A protein surface that mixes flexible methionines and aromatic rings with charged side chains poses a double problem: a binder has to cover the nonpolar groups without leaving charges cut off from water and unpaired. The target here, a TfoX/Sxy family transcriptional regulator of competence genes from Verrucomicrobiales, presents such a surface to a 69-residue minibinder.

Target sequence: MTEDAALADRVADHFTVRAVAFETLKMMGGICFMIRGKMCVGVTRNRLMVRLDPALGDAPLARPGCVPMDLTGRRMKGFFFVHAEGHAEEEDLQGWLDLALEFNPRAKSAKSSKKAR

Starting binder: VTKEDLEEVLRETEGAESPEEAREAIKDLSSRHPSPRLTPIFEFLERYLGILSVDEVRFVLAAAIANFD

Folding the sequences together gives this model.
Amino acid sequence: MTEDAALADRVADHFTVRAVAFETLKMMGGICFMIRGKMCVGVTRNRLMVRLDPALGDAPLARPGCVPMDLTGRRMKGFFFVHAEGHAEEEDLQGWLDLALEFNPRAKSAKSSKKAR
Amino acid sequence: VTKEDLEEVLRETEGAESPEEAREAIKDLSSRHPSPRLTPIFEFLERYLGILSVDEVRFVLAAAIANFD
């Protein structure tokens, strides 16, 4: 079992315990967990990718293993990677997943986008 | 697929406001820079643009870029 398969199983188990319906999408180099047609969390290279409320600002960075998702010099608000240190313990992983689940109903979907037609 | 390929796709979709606009931007990029390395990116986008918002697609591309370490 690869490290990503193991982490993905832990994510799926948590959603199952929470009675959350989800779908998985293969992304390039990882797995994305979709809830109600919206991206919730991802797993890539033994890192958790989380989509959190942008109103949290930088508060998630205070937790171990959490770094901003910063591409091409642009910070993606509300998006973070969580390295192994931050999800090794089940309580820590479950805390991240619950934060992402809490935000997911308010996350923008394709239907709520400016040009969703 | 290289990090630079993904970054170029991300830049080309920056101004798109709908999945259809993003698809057209990627088709235009493909016609200017035909490359077999871009085919997996186009297949990904074709599969997901009707399912995800343009912003969500860009964030998935961002995660893929981070995998190049």

Every structure and effect described here is computed, not measured. Each trial makes replacements in the baseline, the best design so far. The first baseline is the starting binder, which has no reliable placement on the target.

Trial 1 makes the replacement L52F, which on this prediction would leave binding no different. With either side chain at this loop position the binder lacks a reliable placement, so there are no contacts to compare. L52 stays.

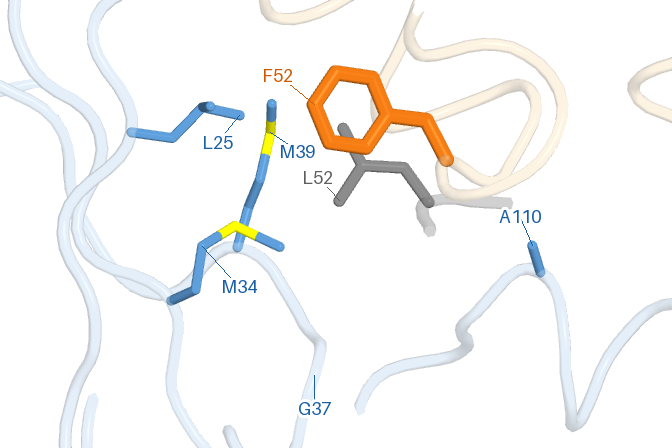
L52F beside target L25, M34 and M39, with the old side chain gray, the new one orange and target residues blue. In every panel, a dashed line is a polar contact in that particular model; some don't hold up in repeat predictions, and the text doesn't count them.

Trial 2 introduces I41V/I51R, and predicted binding moves upward. The binder now takes a defined position, with two new contacts from helix 3: V41 rests against target M28, and R51 forms a salt bridge with target E23. The charge pair plausibly helps fix the orientation, although this trial cannot separate the replacements. Both enter the baseline.

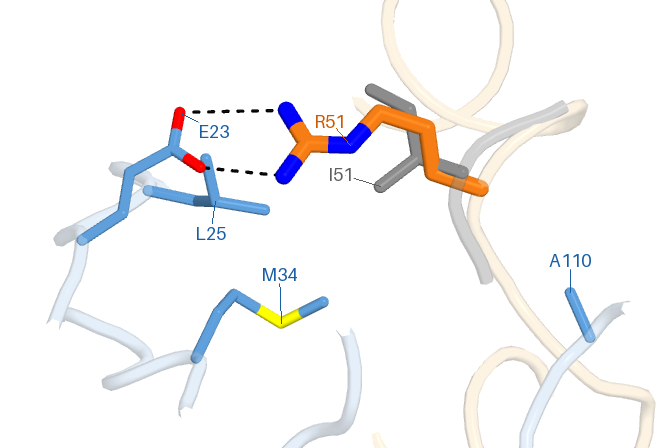
I51R with target E23, L25, M34 and A110.

Trial 3 tests A66S, with no effect on affinity expected. On helix 4, the alanine touches target F81 and hydrogen-bonds through its backbone to target R47. Serine engages the same partners, and binder R58 gains contact with target M76, without evident benefit. A66 stays.

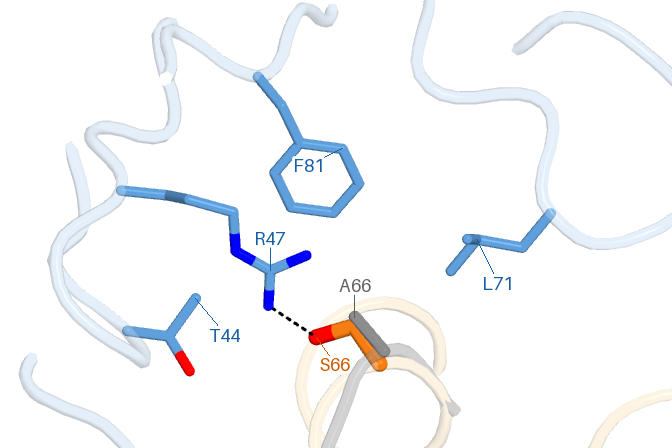
A66S among target T44, R47, L71 and F81.

Carrying E7D in trial 4, the design is predicted to bind no differently from the baseline. The helix 1 glutamate only grazes target L71 and T72, whereas aspartate lies against T72 and hydrogen-bonds to it. That gain may be offset as binder R11 approaches the like-charged target R74 and packing is lost elsewhere on target T72 and M27. The replacement is not kept.

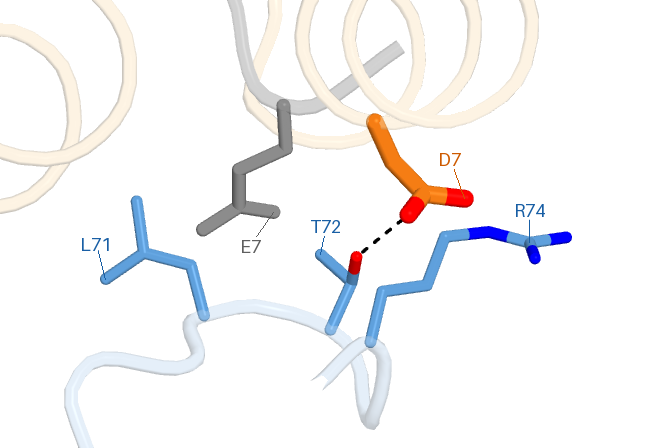
E7D near target L71, T72 and R74.

After R51Y/I65P in trial 5, the modelled binder holds the target more loosely than the baseline does. Binder R51 had paired with target E23, and binder I65 had touched target L71; now no dependable arrangement emerges. Tyrosine removes the charge and proline can disrupt helix 4, so either could be responsible. Both are dropped.

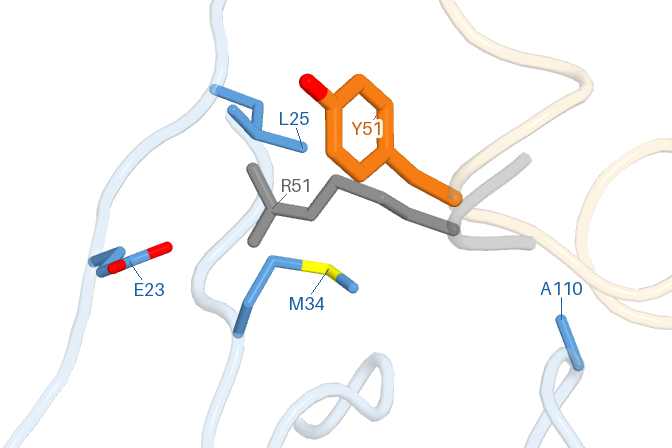
R51Y with target E23, L25, M34 and A110.

Trial 6 makes R51Q alone, which on this prediction would weaken binding. Glutamine is polar but neutral and cannot form the salt bridge to target E23. The binder again loses its defined position, suggesting that arginine's charge or reach matters here. R51 stays.

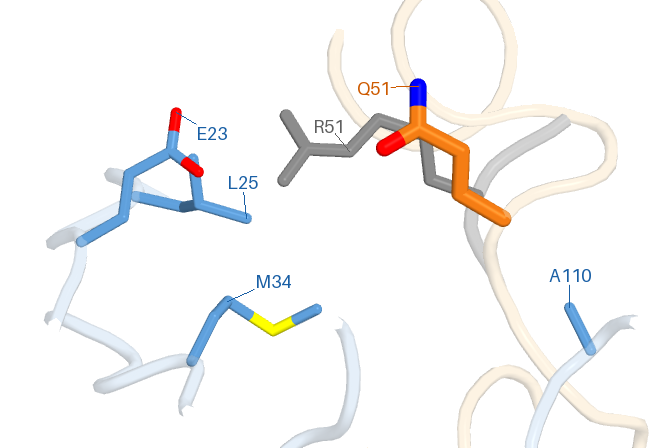
R51Q with target E23, L25, M34 and A110.

Trial 7 combines R37Y/G50S/R51S, and the direction of predicted binding is downward. In helix 3, R37 and G50 had only brushed target M28 and A110, respectively. The variant cannot be placed reliably, which fits removal of the bridge to target E23, though the other replacements may contribute. None is kept.

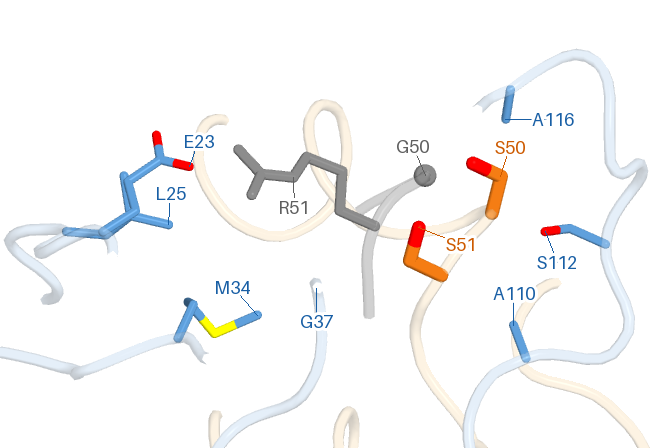
R51S and G50S near target E23, L25 and A110.

Trial 8 introduces E7I/A63F/A66V, and the computed effect on affinity is beneficial. Binder I7 packs against target T72, which glutamate hardly reached. On helix 4, F63 keeps alanine's contacts with target M27 and M49 and extends to G30 and T44, while binder V66 meets target L71 as well as F81. Larger nonpolar side chains seem to cover this surface more fully, but none can be credited alone. All three join the baseline.

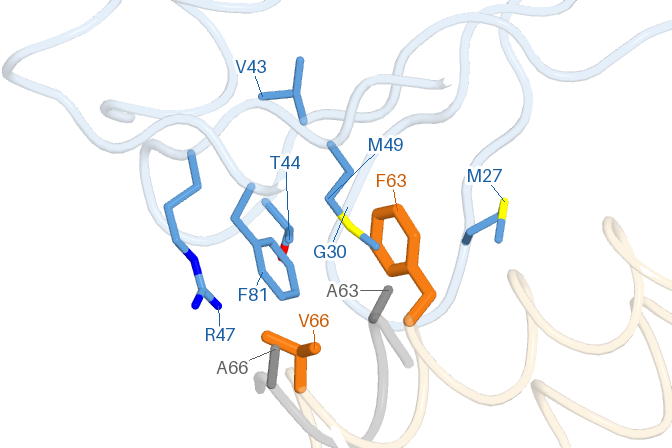
A63F and A66V with target M27, G30, T44, M49 and F81.

With L10M/P19E/A62Y in trial 9, the design is expected to be a weaker binder than the baseline. Unlike alanine, Y62 on helix 4 lies firmly against target M69, D70, L71 and M76. Binder M10 trades target L71 for M76, and E19 on helix 2 makes no lasting contact. The binder loses both the R51 bridge to target E23 and the R11 hydrogen bond to the target T72 backbone, perhaps because the added bulk shifts it. The baseline stands.

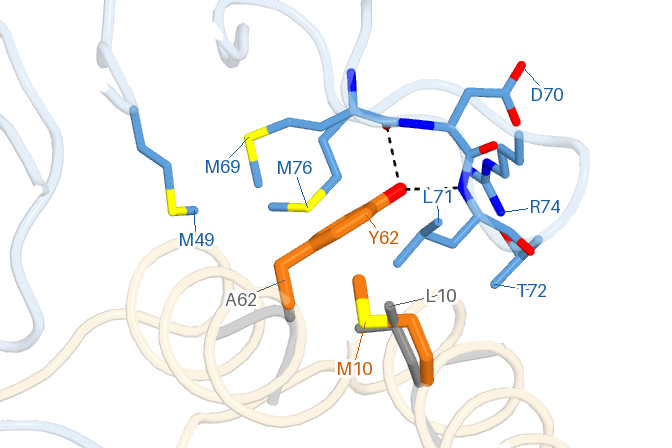
A62Y and L10M with target M69, D70, L71, T72 and M76.

After E14D/R58F in trial 10, the binder is predicted to hold the target far more loosely. E14 on helix 1 had formed a salt bridge with target R74; aspartate has the same charge but makes no stable contact, probably because it is shorter. F58 on helix 4 settles against target M76, which arginine only skimmed. The lost bridge is a plausible cause, though not an isolated one. Neither replacement is kept.

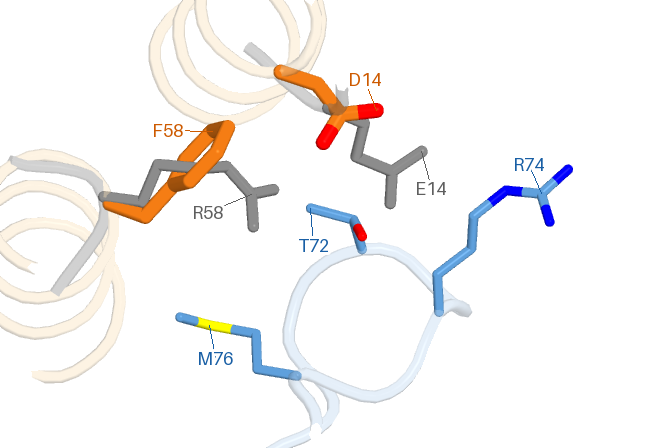
E14D and R58F near target T72, R74 and M76.

Trial 11 makes L10W/S18L/V60I, which on this prediction would make binding much weaker. Binder L10 had fitted against target L71 and T72, and binder V60 against target M27, while loop residue S18 had no regular partner. The variant has no reliable placement. Crowding by the larger side chains at binder positions 10 and 60 is a possible reason, and all three replacements are dropped.

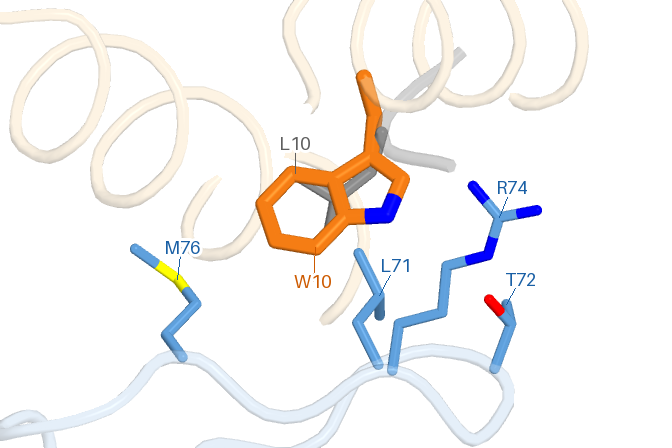
L10W with target L71, T72, R74 and M76.

Trial 12 tests F59V, and predicted binding moves sharply upward. On helix 4, valine keeps phenylalanine's contacts with target M39, M49 and F79 but gives up M27 and M69. Meanwhile binder F63 gains target M28 and F81, and binder V66 gains packing against target R45. The smaller side chain apparently lets the rest of the helix seat better. F59V enters the baseline.

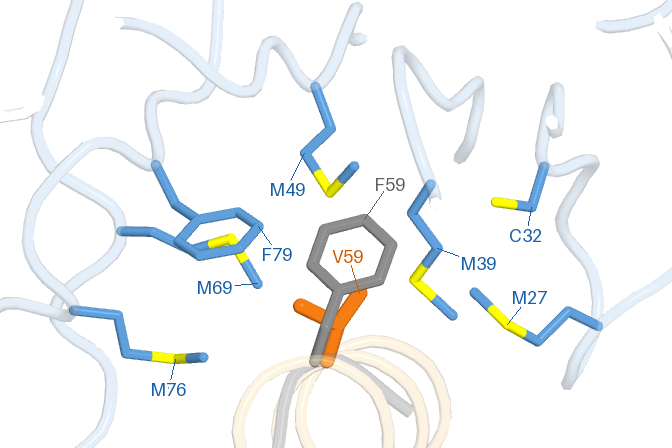
F59V among target M27, M39, M49, M69 and F79.

Trial 13 introduces Y48L, and the expected effect on affinity is detrimental. The helix 3 tyrosine lies against target L25, whereas leucine finds no steady partner, perhaps for lack of reach. Binder I7 and R11 also lose contacts with target T72, as does binder V41 with target M28. Y48 stays.

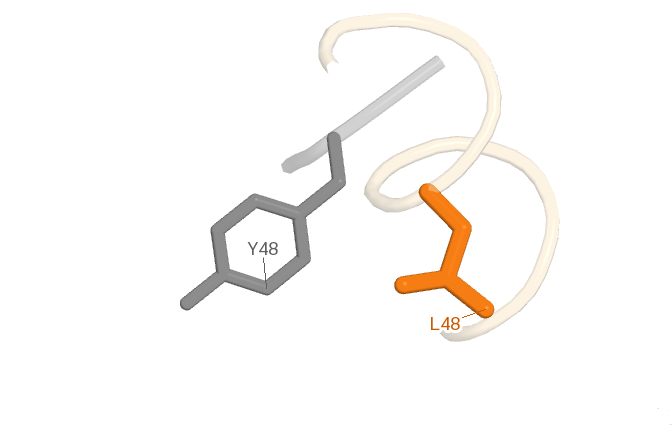
Y48L, with the old binder laid onto the new pose and no target residue close enough to draw.

Carrying S18T/P40K/G50S in trial 14, the design is modelled as binding about as well as the baseline. All three binder positions remain peripheral: 18 has no lasting contact, 40 grazes target M28, and 50 grazes target A110. Contacts of binder F44 with target L25 and binder F63 with target M28 lapse without apparent cost. The baseline is unchanged.

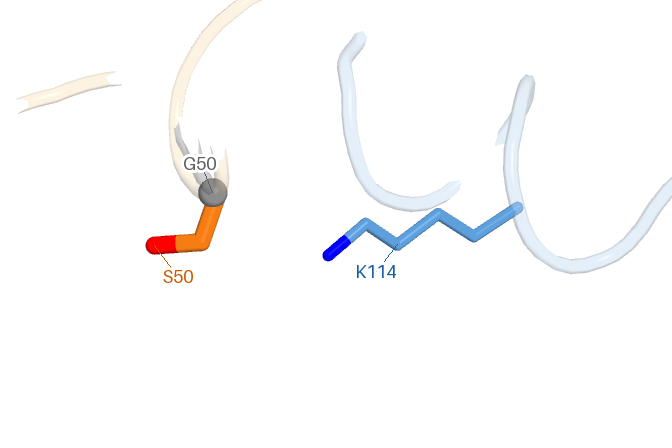
G50S near target K114.

After L52V/A62L/V66A in trial 15, the binder's predicted hold on the target is far looser. Binder position 52 remains marginal, and L62 gains packing against target M69 and L71. Binder A66 keeps the backbone hydrogen bond to target R45 but loses valine's packing against target R45, L71 and F81. Helix 1 also loses its salt bridge to target R74. These losses may explain the drop, although no replacement is isolated. None is kept.

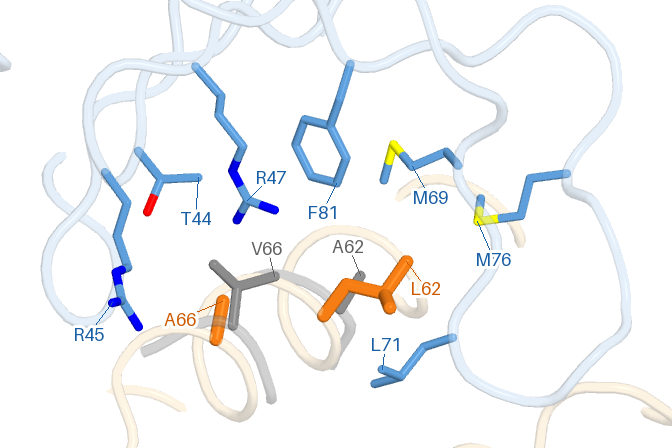
V66A and A62L with target R45, M69, L71 and F81.

Trial 16 makes P40K/Y48L, which on this prediction would weaken binding. Neither new side chain holds a contact, and the binder loses the same interactions with target L25, M28 and T72 as with Y48L alone. Removal of the tyrosine is therefore the likelier cause. Both replacements are dropped.

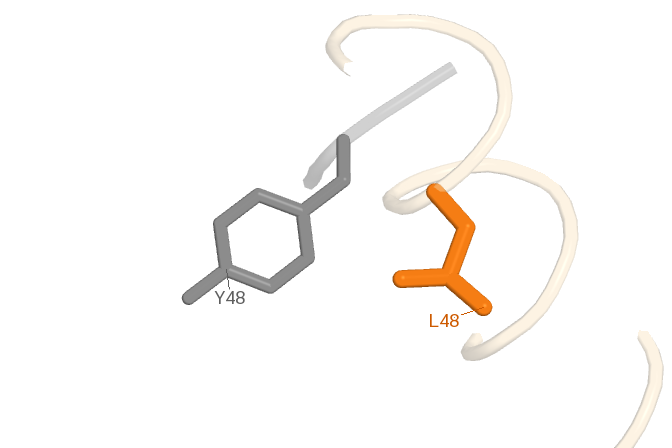
Y48L in the P40K/Y48L variant, with the old binder overlaid on the new pose and no target residue near enough to draw.

The best design is that of trial 12, carrying E7I/I41V/I51R/F59V/A63F/A66V. It has a confidently modelled interface and is predicted to bind far better than the starting binder.

Final binder: VTKEDLIEVLRETEGAESPEEAREAIKDLSSRHPSPRLTPVFEFLERYLGRLSVDEVRVVLAFAIVNFD

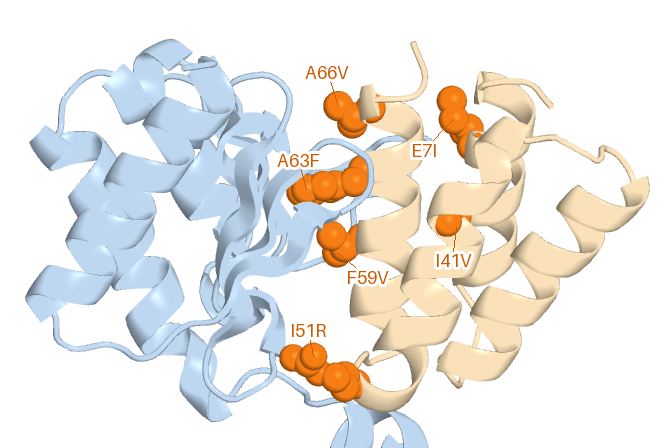
The whole final complex, with the target pale blue, the binder pale orange and side chains that differ from the start as orange spheres.

The predictions favor a nonpolar face on helix 4, sized to fit the target's methionine-rich strands. Binder position 59 does better with a compact valine than with phenylalanine against target M39, M49 and F79. An aromatic ring at binder 63 spans target M27, M28, M49 and F81, and valine at binder 66 covers target R45, L71 and F81; these two were gained together with isoleucine at binder 7. On helix 3, V41 and F44 cover target M28, and tyrosine at binder 48 is preferred to leucine for reaching target L25.

Around this core, the predictions favor long, complementary charged side chains: binder R51 for target E23 and, less directly tested, binder E14 for target R74. Binder I7, L10 and R11 hold the target loop around T72. The changes to avoid are neutralizing binder position 51 and removing the ring at 48, and probably also shortening 14 or 66, placing proline in helix 4, and adding bulk at 10 or 62. Extra local contacts appear to be of little use when established ones are lost elsewhere.